# Changing a minibinder against an RNA methyltransferase domain protein

The target is a ribosomal RNA adenine methylase transferase N-terminal domain-containing protein from Pseudomonadota.

Target sequence: MQNPGAASLALFTREIWANPRAMGAACPSAPSLASHMAAHVPLDRDGLVIELGGGTGAVTAALLKHGIPPWKLVVIERSPTLAHHLRQRFPQLRVVQGDAAQLAQLLDHDRPRGVSSIVSSLPLRSLHPTTTRAIAQQLETLLQPGSLLVQYTYDLRGVPPRLLPHFRRRSTRIVWGNLPPARVEVFERE

Starting binder: SSEEELIEEIIEALEELARESGELDIEIKGDGVSPEAIEIIFSENTSPAVKQEARQIIEDVLNQ

Here is the predicted structure of the unmutated complex.
């Protein structure tokens, strides 16, 4: 069977992306996307929880509401403007302005604690391949086998397996009711 | 893998229902290996009518 549904899904995704005002402002982020992301993060493990690409803080807030203690949550944000916003919104959190391609270096002062989970909104499929490869290597270096990566994307094809070769996908979810629709995937470090 | 292919077939088959209803939200779990280990979980925000249609679509995919 040819894959005509894949072409339809891609077209649906492109229409949503092409009209951001029709998507975003009229439907405030339903707690379901950020809540789905946060719900996958275990509360009973040692080590830091790292959020990549904190944005305006919707997932950050959901992680705190989920029960992640503020001292365990570190937010990495490349944009100086967004990092400043996150620090103002969450004065109790460590917000590190930096590039996820250098994540281990950014976390150098936290070596004894380790990393138990990473939550990411980075657009791995859209980044330059060299950048994506660097980020993937940081993730596999920092996450021990059995630890989780929770990734969301507005590219409903998800993360292709070749971009995360040392991870196994445990679950995938498309939040169709989100505007735009989003795909949330949970990967386990192998 | 055949598990990954099956998951994407299910997602593809649900595309029109999801777009038209605006409320379909499912999680598909698996072990990364066995298609028979796939578990499909509907969110509580999905109405019973949409769940019933989605189940029929999924069943049709599984019975091909």
């Amino acid at each position: 069977m040819q894959n005509p549904g894949a072409a339809s899904l891609a077209l649906f995704t492109r229409e949503i992306w092409a009209n951001p005002r029709a998507m975003g402002a009229a439907c405030p982020s339903a707690p379901s996307l950020a809540s789905h992301m946060a719900a996958h993060v275990p509360l009973d493990r040692d080590g830091l929880v790292i959020e990549l690409g904190g944005g305006t803080g919707a997932v950050t807030a959901a992680l705190l509401k989920h029960g992640i203690p503020p001292w365990k949550l570190v937010v990495i944000e490349r944009s100086p403007t967004l990092a400043h916003h996150l620090r103002q919104r969450f004065p109790q959190l460590r917000v590190v302005q930096g590039d996820a391609a250098q994540l281990a270096q950014l976390l150098d002062h936290d070596r004894p604690r380790g990393v138990s989970s990473i939550v990411s909104s980075l657009p791995l499929r859209s980044l330059h391949p060299t950048t994506t490869r660097a980020i993937a290597q940081q993730l596999e270096t920092l996450l021990q086998p059995g630890s989780l990566l929770v990734q969301y994307t507005y590219d409903l094809r998800g993360v292709p397996p070749r971009l995360l070769p040392h991870f196994r996908r445990r679950s995938t979810r498309i939040v169709w009711g989100n505007l735009p629709p989003a795909r949330v995937e949970v990967f386990e470090r192998e | 893998s055949s598990e990954e292919e099956l998951i994407e077939e299910i997602i593809e088959a649900l595309e029109e229902l999801a777009r038209e209803s605006g409320e379909l939200d499912i999680e598909i779990k698996g072990d990364g290996v066995s298609p028979e280990a796939i578990e499909i979980i509907f969110s509580e925000n999905t109405s019973p009518a949409v769940k019933q249609e989605a189940r029929q679509i999924i069943e049709d995919v599984l019975n091909q």

All structures and binding outcomes here are computed predictions, not laboratory measurements.

## Step 1: E27→N

E27, on the binder's first strand, hydrogen-bonds to target S171 and forms a salt bridge with target R173. What happens with a shorter, neutral asparagine?

Prediction: The variant is expected to bind far more weakly, and has no reliable placement on the target. Losing the charge that pairs with R173 is a likely cause. The starting design remains the parent, the best design so far, on which each change is made.

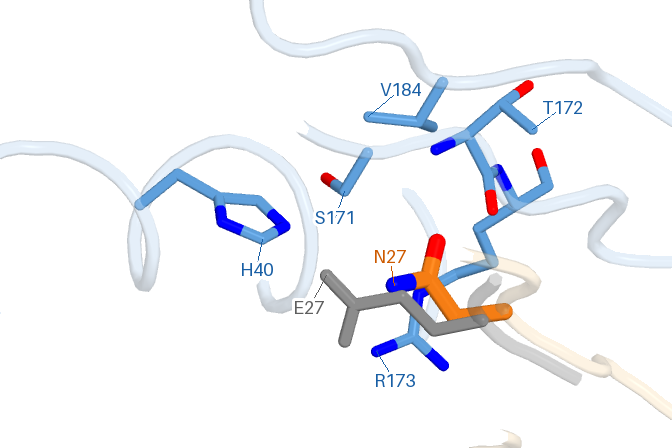
E27→N near target S171, T172 and R173, with the old side chain gray, the new one orange and target residues blue. Throughout, dashed lines are the polar contacts of just the one model drawn; a bond that most other predictions lack is treated as absent in the text.

## Step 2: L24→T

Binder loop residue L24 rests against target W176. How does a small, polar threonine fare there?

Prediction: Modelled binding is much weaker, with no clear bound arrangement, so L24 stays. Threonine probably offers too little nonpolar surface to the tryptophan ring or to the binder's own fold.

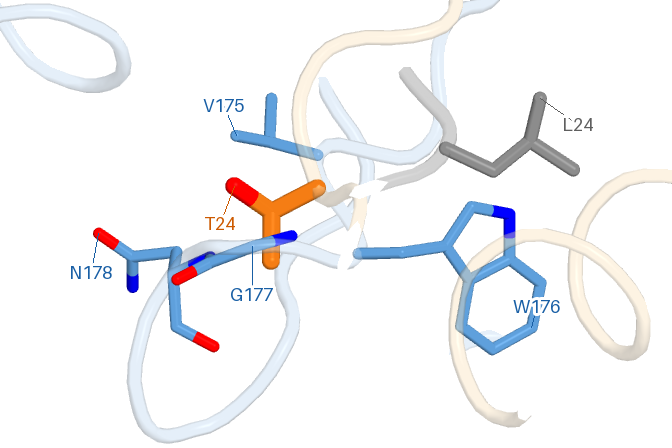
L24→T beside target V175, W176 and G177.

## Step 3: I26→L

In the same binder loop, I26 makes a backbone hydrogen bond with target I174. What comes of moving its side-chain branch outward, as in leucine?

Prediction: This design is predicted to bind more tightly and becomes the parent. The binder shifts, and L26 only grazes target T172 and R173. These faint contacts do not explain the gain.

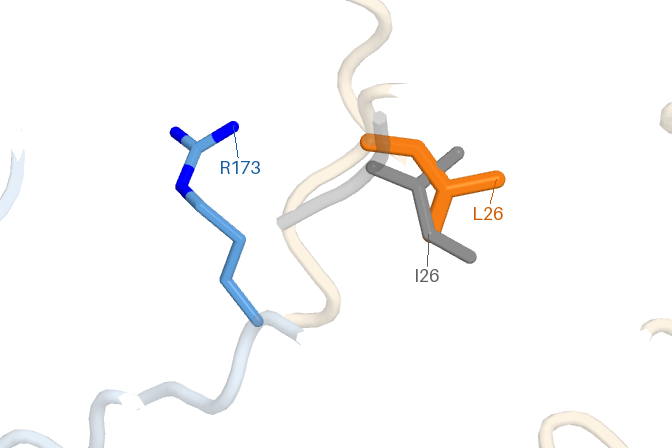
I26→L with target R173.

## Step 4: E27→P

In the new parent, binder E27 still engages target S171 and R173. What does proline do here?

Prediction: The binder is expected to hold far more weakly and cannot be placed with confidence. Like asparagine, proline removes the charge, which may explain both results. It may also distort the strand.

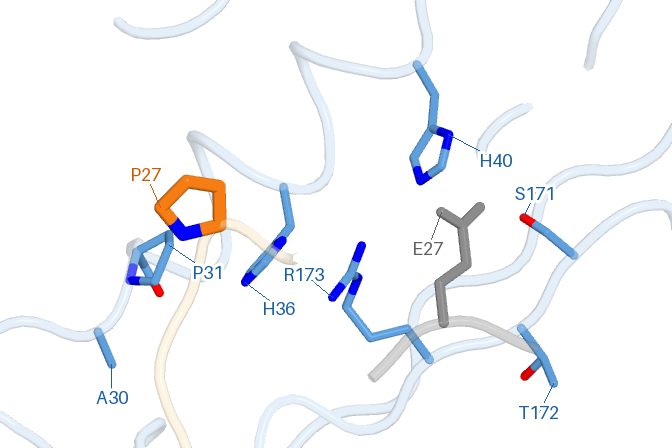
E27→P near target H40, S171 and R173.

## Step 5: D31→H

Binder D31, in the loop after the first strand, lightly brushes target R168, R169 and R170. Does a histidine make a difference?

Prediction: Computed binding falls sharply, and no dependable complex emerges. An acid may suit this run of arginines even without close contact.

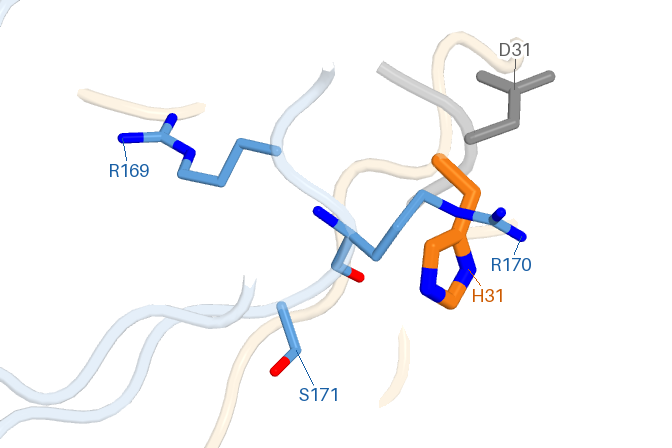
D31→H beside target R169, R170 and S171.

## Step 6: I11→V

I11, on the binder's first helix, lies against target I174. What follows from trimming one carbon?

Prediction: The valine variant is predicted to bind much more weakly, its position uncertain. The missing carbon may leave a gap in the hydrophobic packing.

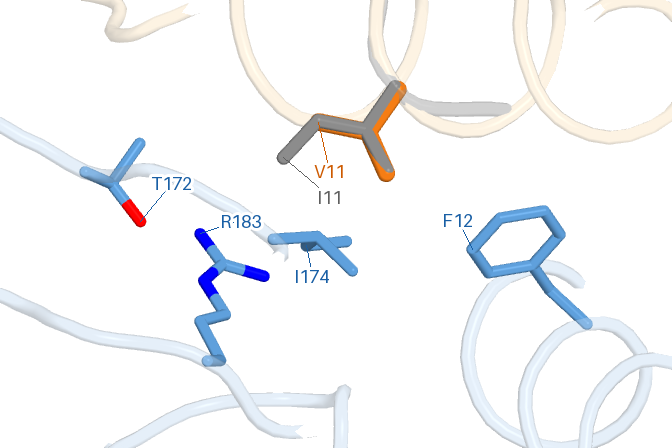
I11→V near target T172, I174 and R183.

## Step 7: I28→E

Binder I28, on the first strand, pairs its backbone with that of target T172. How does glutamate fare near this arginine-rich stretch of the target?

Prediction: Far weaker binding is expected, with no convincing docked structure. Although the hydrogen bond uses the backbone, the nonpolar side chain may be what holds the strand in position.

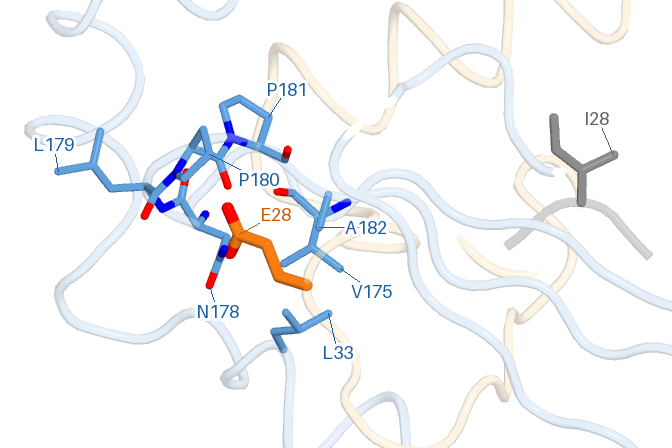
I28→E with target V175, L179 and P181.

## Step 8: D25→M

Binder loop residue D25 forms a salt bridge with target R173. What if it becomes a flexible, nonpolar methionine?

Prediction: The modelled variant binds far more weakly and finds no definite seat. Methionine cannot pair with the arginine's charge, which plausibly contributes.

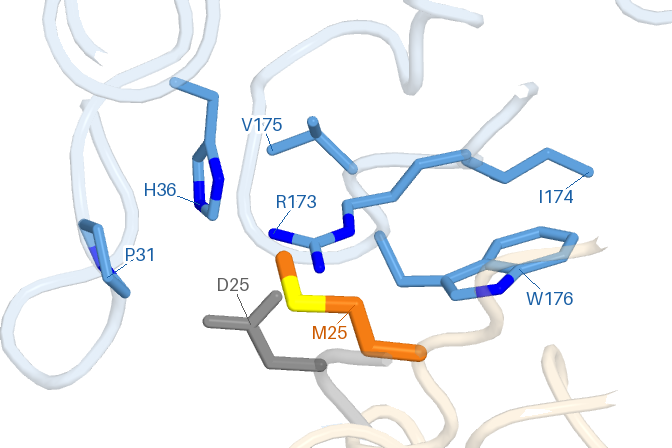
D25→M near target R173, V175 and W176.

## Step 9: I28→L

Leucine has the same size and greasy character as binder I28, the backbone partner of target T172. How does it compare?

Prediction: It is predicted to bind much more weakly, with no trustworthy placement. Hydrophobicity alone seems insufficient here, and isoleucine's shape probably matters.

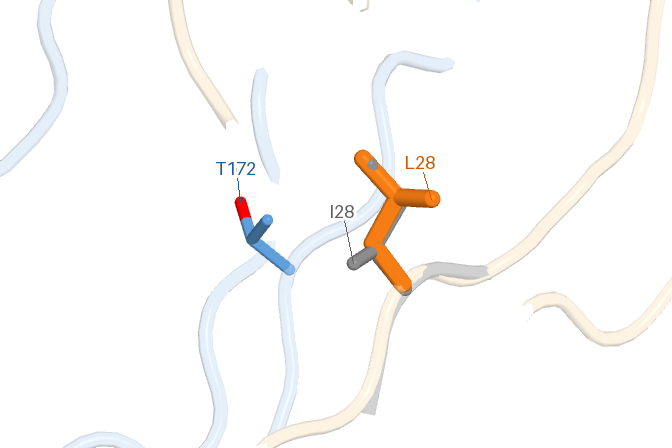
I28→L with target T172.

## Step 10: E15→Q

E15, on the binder's first helix, has no consistent contact with the target. What does removing its charge do?

Prediction: Computed binding is about the same, so the parent keeps E15. The binder shifts and Q15 meets target W176. Binder E8 loses its salt bridges to target R169 and R183, while binder E4 leaves target P161 to pair with both, and binder E3 also reaches R169. These exchanges may cancel out.

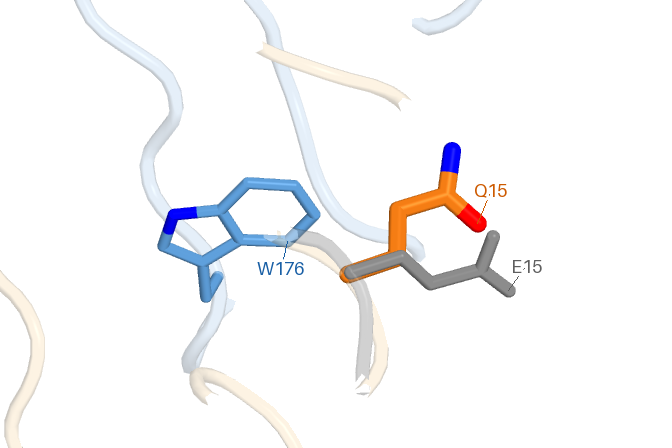
E15→Q with target W176.

## Step 11: I40→Y

I40, on the binder's second strand, makes no lasting target contact. Does a tyrosine there matter?

Prediction: Tighter binding is predicted, and Y40 is carried forward. The binder shifts, yet the tyrosine gains no regular partner on the target, so the effect is presumably indirect.

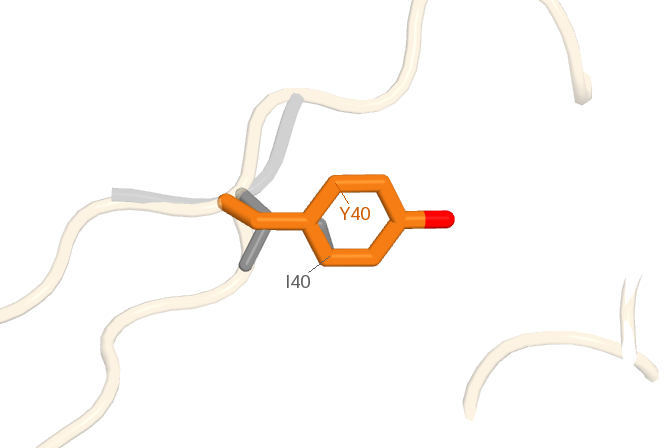
I40→Y, with no target residue close enough to draw.

## Step 12: E39→K and R55→E

Neither E39, on the binder's second strand, nor R55, on its second helix, steadily touches the target. What happens when both charges are reversed?

Prediction: The double variant is expected to bind more tightly and takes over as parent. Neither new residue engages the target, so contacts offer no explanation, and the credit cannot be divided between them.

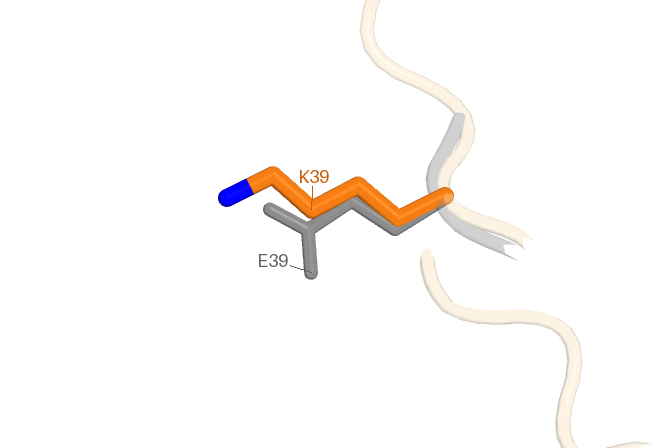
E39→K, with no target residue near enough to show.

## Step 13: S43→P

Binder S43 sits in a loop with no persistent target contact. What is the effect of a rigid proline?

Prediction: The design is predicted to bind more tightly, and P43 joins the parent. It stays off the interface, but binder R19 now leans on target W176. Binder D25 trades its salt bridge with target R173 for a backbone hydrogen bond and meets target I174, while binder E27 loses its packing against target S171. A stiffer loop may subtly reshape the binding face.

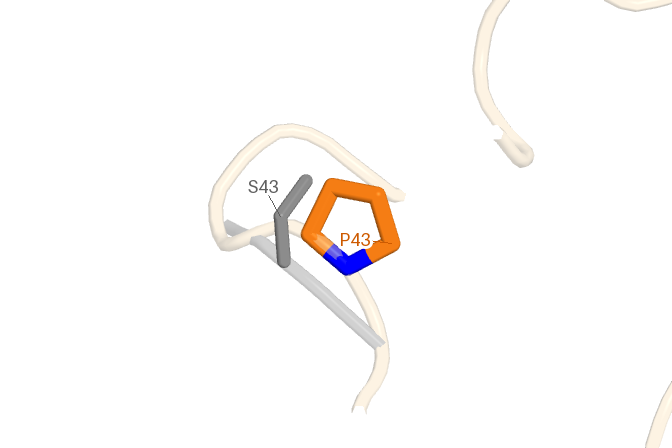
S43→P, with no target residue within drawing range.

## Step 14: E4→D and D25→E

Binder E4, on the first helix, touches target P161. Binder D25 nestles against target R173, I174 and V175, hydrogen-bonding with R173 and the backbone of W176. What if the first acid shortens and the second lengthens?

Prediction: This variant is predicted to bind more weakly, and neither change is kept. D4 forms a salt bridge with target R169. E25 forms one with target R173 and hydrogen-bonds to target H36, but loses aspartate's hydrogen bonds. Target W176 exchanges binder E15 and R19 for L14 and L24, binder I11 regains target I174, and binder E27 loses its bond to target S171. The longer acid may disturb the loop's fit, though this step does not isolate it.

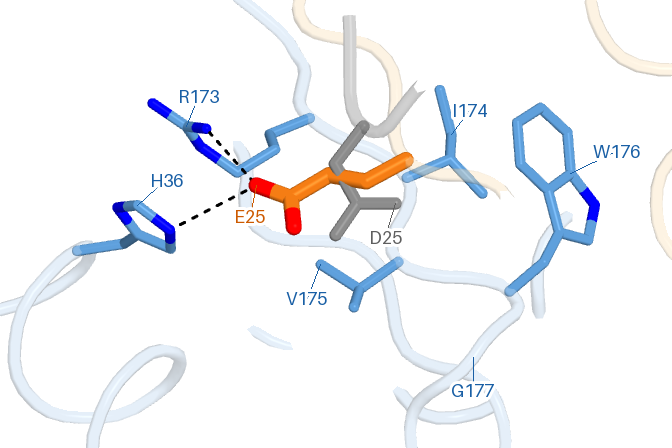
D25→E among target H36, R173, V175 and W176.

## Step 15: I28→A

Binder I28 still shares a backbone hydrogen bond with target T172. What happens when its side chain shrinks to a methyl group?

Prediction: Much weaker binding is computed, and the complex is left uncertain. Alanine probably removes packing that supports the strand.

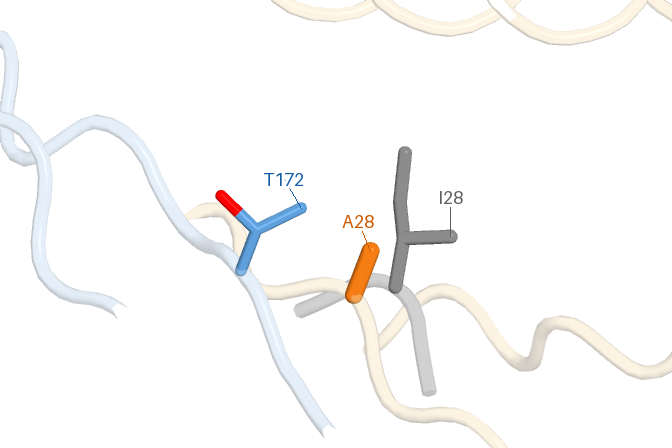
I28→A with target T172.

## Step 16: L24→I and I28→V

Binder L24 now only skims target W176, while binder I28 pairs with target T172. How do two conservative changes fare together?

Prediction: The variant is expected to bind far more weakly, without a credible bound position. Either change could be responsible, since both sites are sensitive in earlier steps.

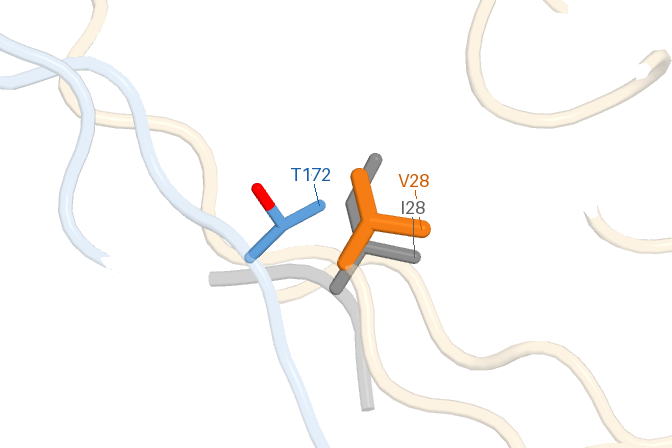
I28→V with target T172.

## Step 17: E4→D and E9→Q

On the binder's first helix, E4 rests on target P161 and E9 has no regular target partner. What results from shortening one and neutralizing the other?

Prediction: Modelled binding is essentially unchanged, and the parent stands. D4 again pairs with target R169, while Q9 stays unengaged. This suggests that D25→E causes the loss in step 14, although E4→D is never tried alone.

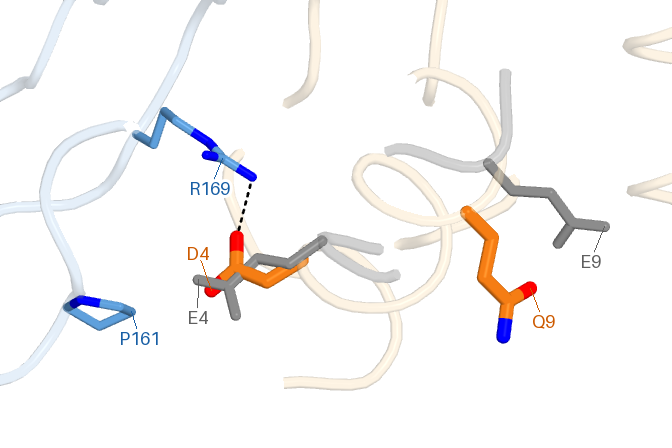
E4→D and E9→Q with target P161 and R169.

## The resulting design and what the target wants

The best design carries I26→L, E39→K, I40→Y, S43→P and R55→E. It is predicted to bind far more tightly than the start, through a confidently modelled interface.

Its sequence: SSEEELIEEIIEALEELARESGELDLEIKGDGVSPEAIKYIFPENTSPAVKQEAEQIIEDVLNQ

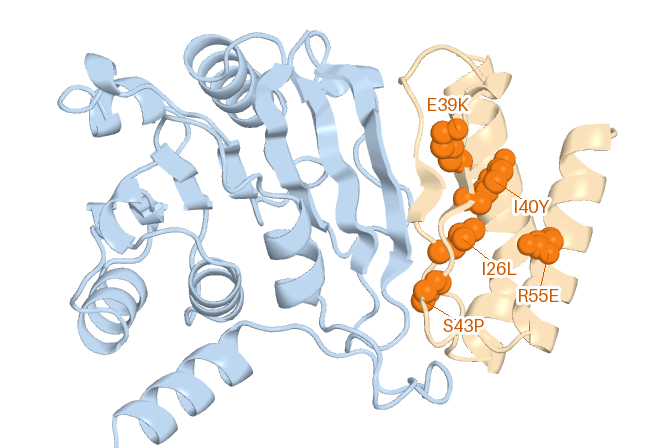
The whole complex, with the target pale blue, the binder pale orange and side chains that differ from the start as orange spheres.

The predictions favor a binder that lays its backbone along the target's strand, with binder I28 and G30 hydrogen-bonded to target T172 and R170. Acids complement the surrounding arginines: binder E8 pairs with target R169 and R183, binder E27 pairs with target R173, and aspartate is preferred at binder positions 25 and 31. Packing completes the site, with binder E15, A18 and R19 against target W176, binder E4 against target P161, and binder V33 against target R168.

Supporting nonpolar residues appear to need particular shapes: isoleucine at binder positions 11 and 28, and leucine at 24 and 26. The predictions disfavor removing the acids at 25, 27 and 31, or replacing I28, even with leucine. They favor preserving this binding face and exploring the scaffold behind it, where most of the retained changes lie.